The target is a DUF2383 domain-containing protein from Uliginosibacterium.

Target sequence: MSLRAEADLIKAVALTLQHAITTSEQFQGSNPALRKFADREIKKNRSRLLKLGKRVPENIPPVRQLAIAPDNEQSYVRAMLRNHARLLELIEHGSGLPLSADIKRTMEALSSNANAERTFLYTMEKS

Starting minibinder sequence: SSLERIRRAFRAFMAGIQRAYDDFFDDDDDDDDDFDDDEDYKAFDRAVRPMKQKFLRFLQEELRRLRA

Structure prediction before any mutation:
């Protein structure tokens, strides 16, 4: 059960990273800081998915393409904030599991990165 | 006015965070594909922490003036 629980966590995290990629690929806004952020999200999460995919026995289906609202910058910022909240929630639930040392280190790194990205995204959110 | 000073300080604080993020997460240097992002987060937090403290001290002082 611990190996299955770890695999289930990896799948859920991978789907969340796929969602971040798809959301960033669909972003059509012109704000230069958000363009850099989105491009970085795509590159980094593709690499993370390749490494995580080695641990999951089944293919993870792609997330469906999202419709873009008229306020693309704010809808992107809010979508990415929701994405990172989900990611951090998954990692927190996983902290109670008997994870392998390699996966535990990976989840800690993802958590640290997600928190830094949330700090940046908050600076781009309009109240 | 107090409100205008707060808004200006908040914008400067936000711009500082955005610059720090760009500096620490340069998208031209991404040949690193491992999962070791903790050091990047720690470095970013260390850079922005004094900015947060400065803004919070400024805000507390402005609120104290409004209460007096």
């Amino acid at each position: 059960m611990s190996l299955r629980a770890e695999a289930d966590l990896i799948k859920a995290v991978a789907l969340t990273l796929q969602h971040a990629i798809t959301t960033s690929e669909q972003f059509q806004g012109s704000n230069p800081a958000l363009r850099k952020f989105a491009d970085r999200e795509i590159k980094k999460n593709r690499s993370r998915l390749l490494k995580l995919g080695k641990r999951v026995p089944e293919n993870i289906p792609p997330v469906r393409q999202l419709a873009i609202a008229p306020d693309n910058e704010q809808s992107y910022v809010r979508a990415m904030l929701r994405n990172h909240a989900r990611l951090l929630e998954l990692i927190e639930h996983g902290s109670g599991l008997p994870l392998s040392a390699d996966i535990k280190r990976t989840m800690e790194a993802l958590s640290s990165n997600a928190n830094a990205e949330r700090t940046f995204l908050y600076t781009m959110e309009k109240s | 006015s107090s409100l205008e000073r707060i808004r200006r300080a908040f914008r400067a604080f936000m711009a500082g965070i955005q610059r720090a993020y760009d500096d620490f997460f340069d998208d031209d240097d991404d040949d690193d594909d491992d999962f070791d992002d903790d050091e990047d987060y720690k470095a970013f937090d260390r850079a922005v922490r004094p900015m947060k403290q400065k803004f919070l001290r400024f805000l507390q002082e402005e609120l104290r003036r409004l209460r007096a």

All structures and outcomes described here are computed predictions, and none has been measured in the laboratory.

The first variant carries Y41A, in the binder's second helix, and is expected to enhance affinity. The starting design has no reliably predicted binding position, so there are no tyrosine contacts to compare. With the edit, the binder settles into place with A41 against the target's S112. An alanine can only touch a surface that lies close to its own backbone, which suggests that the tyrosine is too bulky to let the helices meet. This variant becomes the incumbent, the best design so far and the base for further edits.

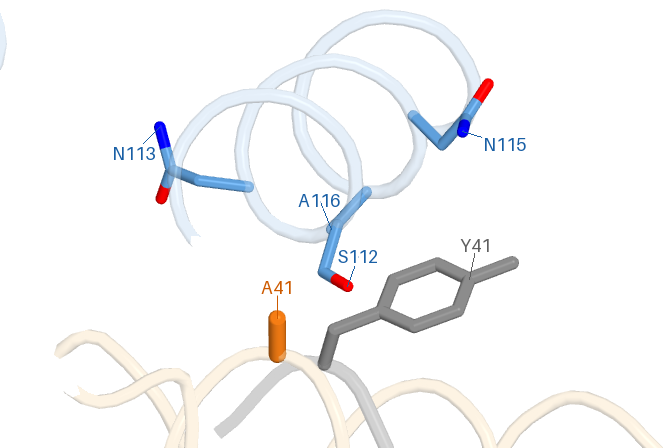
Y41A beside target S112, N113, N115 and A116, with the old side chain in gray, the new one in orange and target residues in blue. Throughout, dashed lines are the polar contacts of just the one model drawn; the text follows the consensus of the predictions, so the two can differ.

Combining M14I and Y21D in the first helix gives far lower predicted affinity. In the incumbent, M14 rests on target T123, and Y21 lies against the target's aromatic F37 and F120. The variant can no longer be placed with confidence. Putting a short, charged aspartate against two phenylalanines is a plausible cause, although the pairing leaves each edit's share unknown. Neither is kept.

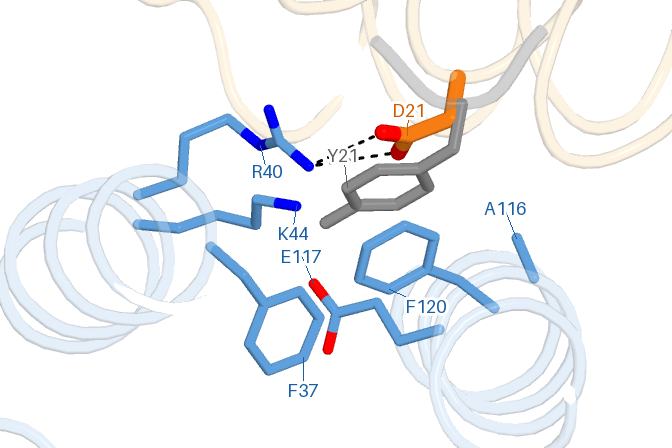
The binder's Y21D edit among target F37, R40, K44, A116, E117 and F120.

With D38I and K52R, both in the second helix, predicted affinity is higher. Binder D38 touches target A109 and S112 and hydrogen-bonds to the serine, whereas I38 gives up that bond and sits against target E108 and A109. Elsewhere, binder Y21 gains a hydrogen bond to target R40, and binder D34 gains a salt bridge to target K51 and contact with R105, while binder F35 leaves target R48 and K51. Position 52 makes no lasting contact as either lysine or arginine. A better nonpolar fit at 38 is therefore the likelier explanation, but no variant isolates it. Both edits carry forward.

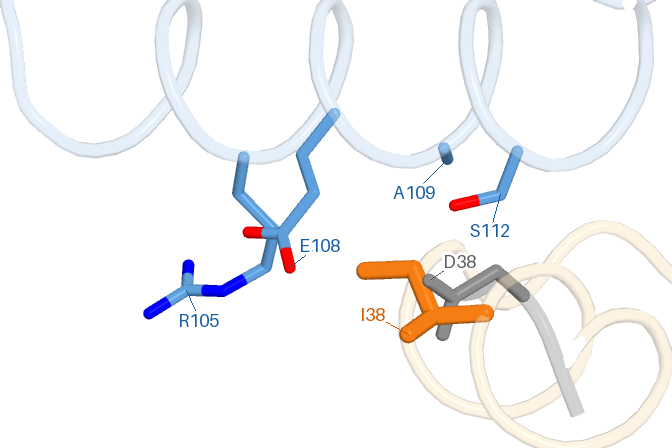
D38I on the binder, with target R105, E108, A109 and S112.

Q18V, in the first helix, is expected to reduce affinity. The glutamine lies against target F120 and T123 and hydrogen-bonds to T123, while valine retains only the F120 contact. Binder F10 and M14 pick up contacts with target K126, and M14 also with S127, but these apparently do not compensate. The short, branched valine seems to lack the reach this position needs, and the incumbent keeps Q18.

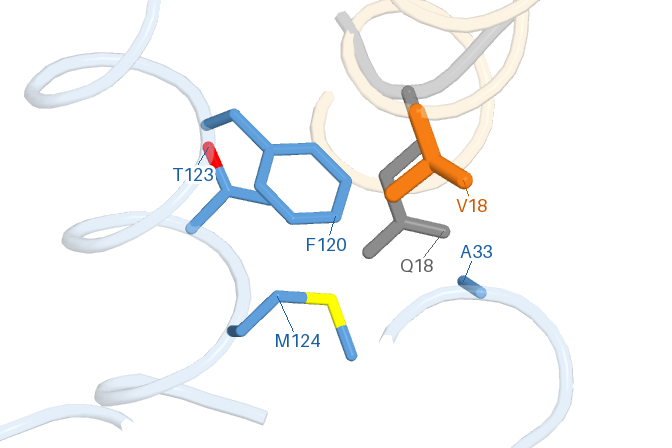
The Q18V edit, shown with target A33, F120, T123 and M124.

The loop edit D26G leaves predicted affinity about the same. The aspartate has no persistent partner on the target. In the variant, the glycine backbone hydrogen-bonds to target R40, and binder D22 forms a salt bridge with target K36. These gains may be offset by glycine's flexibility, since a looser loop costs more to hold in place. The edit is not adopted.

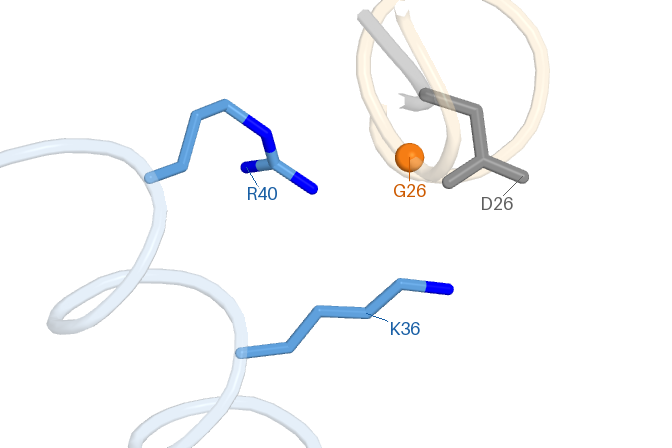
D26G in the binder's loop, with target K36 and R40.

Predicted affinity is also essentially unchanged by D37L, in the second helix. Binder D37 forms salt bridges with target K44 and R48, and leucine trades these for contact with target A109. Meanwhile, R48 finds other binder partners in the D32 backbone and the D34 side chain, and binder M14 reaches target K126. The acidic neighbours appear able to cover for part of what is lost. The incumbent retains D37.

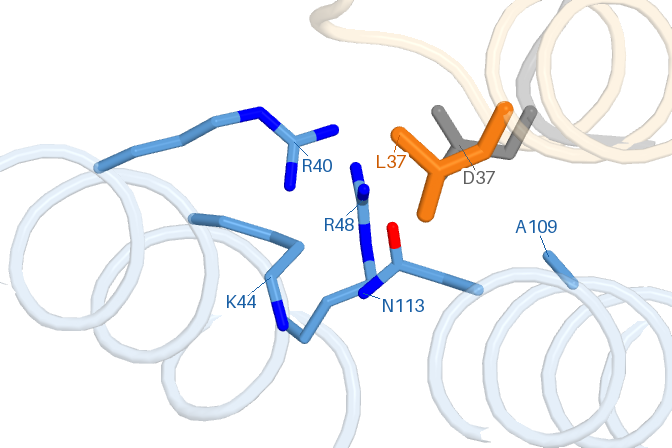
The binder's D37L edit with target R40, K44, R48, A109 and N113.

Q18R returns to the first helix and is expected to enhance affinity. Arginine keeps the glutamine's contacts with target F120 and T123, extends to M124, and hydrogen-bonds to the backbone of T123. Binder D27 also comes against target R40. Arginine has a long hydrocarbon stem and a polar tip, so it can plausibly cover this largely nonpolar patch while still donating a hydrogen bond, which valine cannot do. R18 joins the incumbent.

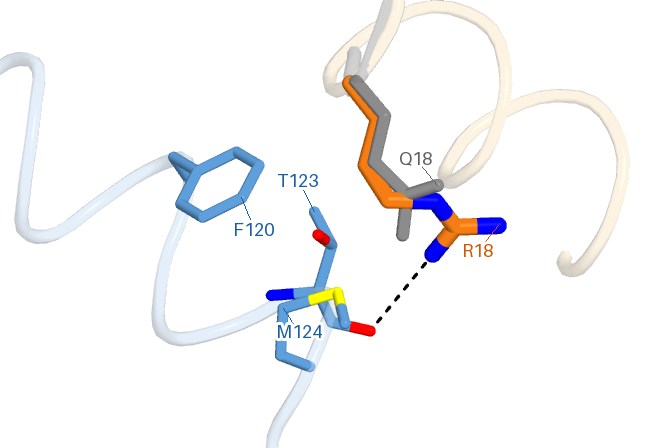
Q18R on the binder, beside target F120, T123 and M124.

Predicted affinity is far lower with the loop edit D33G. The aspartate has no stable target contact, and the glycine only grazes target S47 and K51. The losses lie elsewhere: binder D34 gives up its contact with target R105 and its hydrogen bond to T106, and binder D27 leaves target R40, although binder R18 gains a hydrogen bond to target T123. Direct contacts at 33 do not explain so large a drop. One possibility is that D33 shapes the entry into the second helix and so positions D34. The aspartate stays.

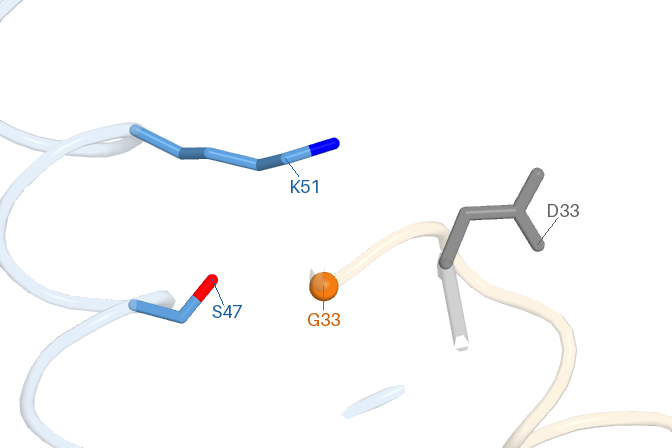
D33G near target S47 and K51, with the old binder overlaid on the new pose.

The next variant pairs I17N in the first helix with D37E in the second, and is expected to reduce affinity sharply. In the incumbent, I17 sits on target T119 and T123, and D37 pairs with target K44 and R48. The variant has no dependable binding position. Glutamate preserves the charge at 37, where even leucine is tolerated, so suspicion falls on the polar asparagine replacing a hydrophobic contact at 17. That remains an inference, and both edits are dropped.

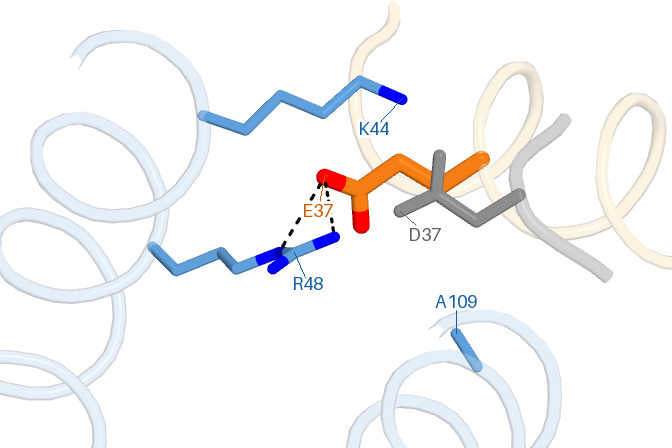
The binder's D37E edit, with target K44, R48 and A109.

Y21H, in the first helix, makes predicted affinity much lower. The tyrosine nestles among target F37, R40, E117 and F120, and with histidine the binder's placement becomes uncertain. Histidine is aromatic too, but its smaller, more polar ring probably fills this site poorly. This single edit shows how sensitive the position is, and it fits the earlier result for the pair containing Y21D. The incumbent is unchanged.

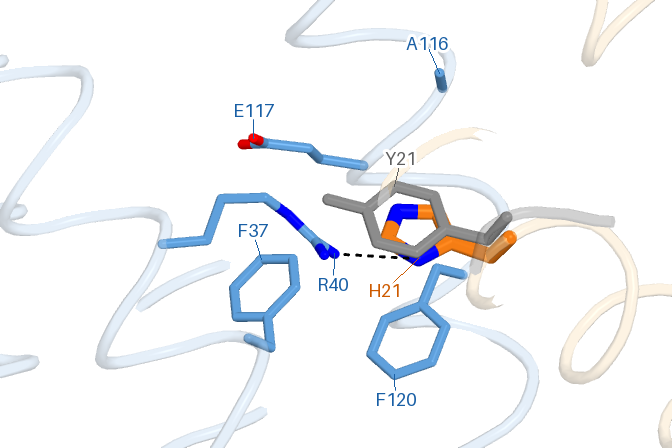
Y21H on the binder, among target F37, R40, A116, E117 and F120.

On the same helix, M14V is expected to reduce affinity. Methionine and valine both touch target T123, and the one contact lost is distant, between binder D27 and target R40. The contacts thus offer little explanation, though the longer, flexible methionine may fit the surface more closely, and it favors a helix more than valine does. M14 is retained.

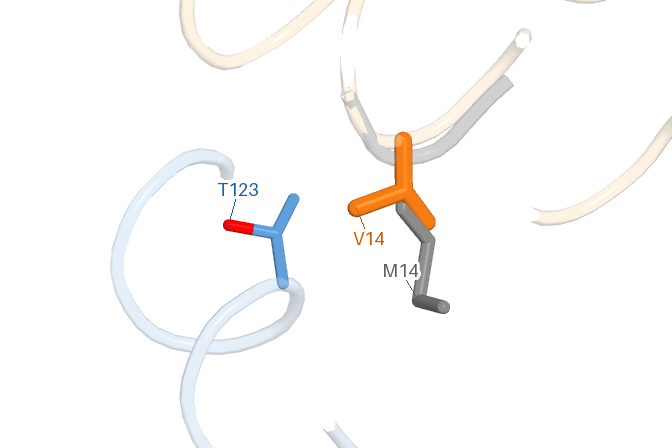
The M14V edit next to target T123.

For R18L, predicted affinity is lower. Leucine touches the same target residues as arginine, F120, T123 and M124, but its side chain cannot hydrogen-bond to the T123 backbone. Binder I17 also loses target T119, while binder M14 gains target K126. Taken with Q18V, this suggests that position 18 benefits from a hydrogen-bonding tip as well as from reach. The incumbent keeps its arginine.

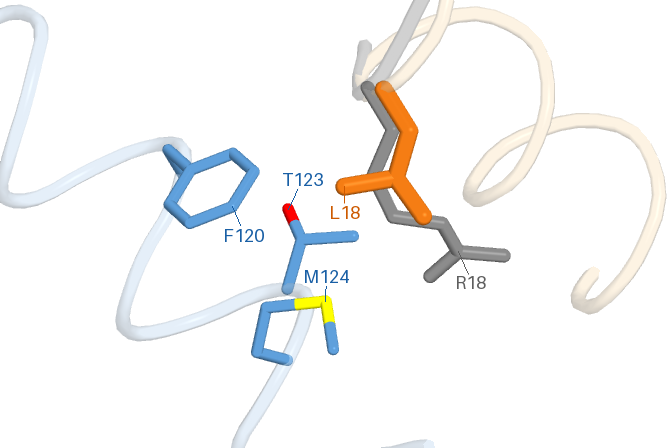
R18L on the binder, with target F120, T123 and M124.

F44H, in the binder's second helix, is expected to reduce affinity greatly. The phenylalanine covers target A116 and T119, whereas the histidine variant yields no trustworthy arrangement of the complex. The methyl groups of alanine and threonine suit a nonpolar ring, and burying histidine's nitrogens there without partners would probably be costly. The edit is discarded.

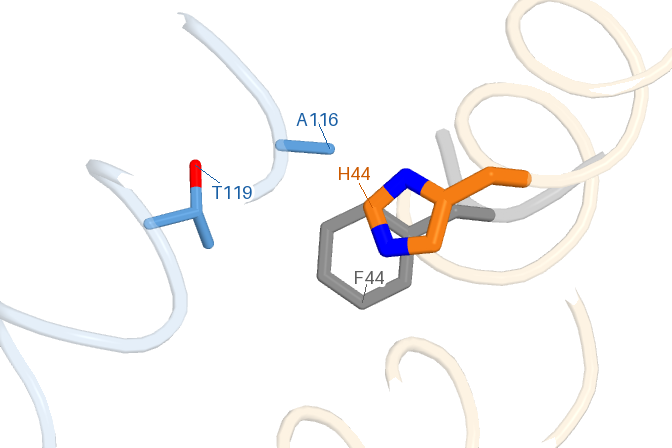
The binder's F44H edit beside target A116 and T119.

With F35D, near the start of the second helix, predicted affinity is higher. The phenylalanine has had no sustained target contact since D38I and K52R were adopted, and aspartate in its place forms a salt bridge with target R105. Binder I38 now touches R105 too, and binder D26 pairs with target K36, while binder D27 loses target R40. The gain plausibly comes from replacing an idle hydrophobic group with a charge that complements this basic part of the target. This variant becomes the incumbent.

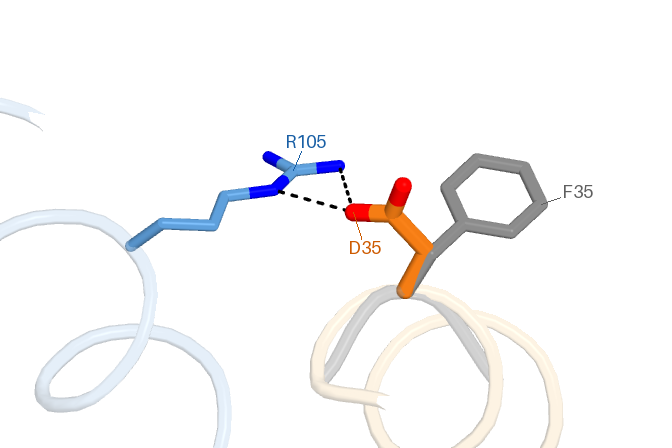
F35D on the binder, with target R105.

Making M14V and D26G together on this incumbent lowers predicted affinity. Valine, like methionine, still touches target T123, but glycine only brushes target K36, with which D26 forms a salt bridge. The result agrees with that for M14V alone. D26G made little difference earlier, but it now removes a contact, so it may contribute as well. Neither edit is carried forward.

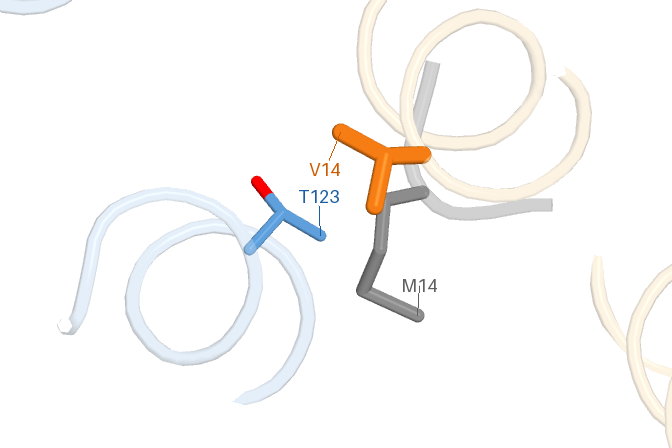
The M14V edit of this pair, beside target T123.

I17T and R18L, neighbours in the first helix, are together expected to reduce affinity. Binder position 17 shifts from target T119 and T123 to F120 and T123. Position 18 keeps only target F120, losing T123, M124 and the backbone hydrogen bond. Binder Y21 also leaves target E117, while binder F10 gains target K126 and S127, and binder M14 gains S127. The helix seems to settle differently, with new contacts at one end failing to repay those lost. R18L is already unfavorable alone, so the cost of I17T is unclear. The incumbent stands.

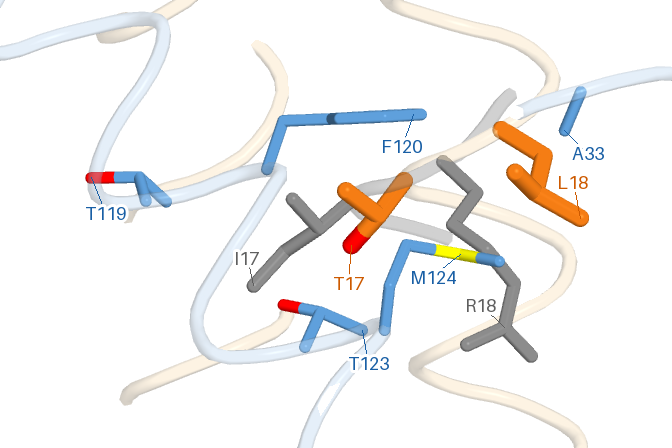
R18L and I17T on the binder, with target A33, T119, F120, T123 and M124.

The best design overall carries F35D, D38I, Y41A, Q18R and K52R. Its predicted affinity is far higher than that of the starting design, and its interface is modelled with confidence.

Final sequence: SSLERIRRAFRAFMAGIRRAYDDFFDDDDDDDDDDDDIEDAKAFDRAVRPMRQKFLRFLQEELRRLRA

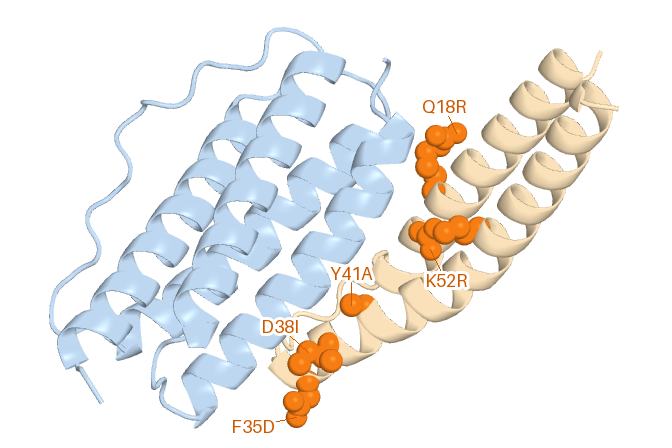
The whole final complex, with the target in pale blue, the binder in pale orange and the side chains that differ from the start as orange spheres.

The predictions favor a binder whose first helix covers the target surface around F37, T119, F120, T123 and M124. This calls for a large aromatic side chain at binder position 21, where tyrosine also hydrogen-bonds to target R40, and a long hydrogen-bond donor at 18, where arginine is the best of those tried. Methionine is preferred to valine at 14. A hydrophobic isoleucine appears to suit 17, although that evidence comes only from paired edits.

On the binder's second helix, the favored pattern is a nonpolar ring at 44 against target A116 and T119, a small residue at 41 against target S112, and probably isoleucine at 38. The loop and the start of that helix do best with acidic side chains facing the target's basic ones: binder D26, D32, D34 and D35 pair with target K36, K44, K51 and R105 respectively, and binder D37 with target K44 and R48. Not every bridge is essential, as D37L suggests. The predictions argue against histidine at binder positions 21 and 44, a bulky ring at 41, purely nonpolar side chains at 18, and glycine at 33, where a residue with no lasting target contact of its own still matters greatly.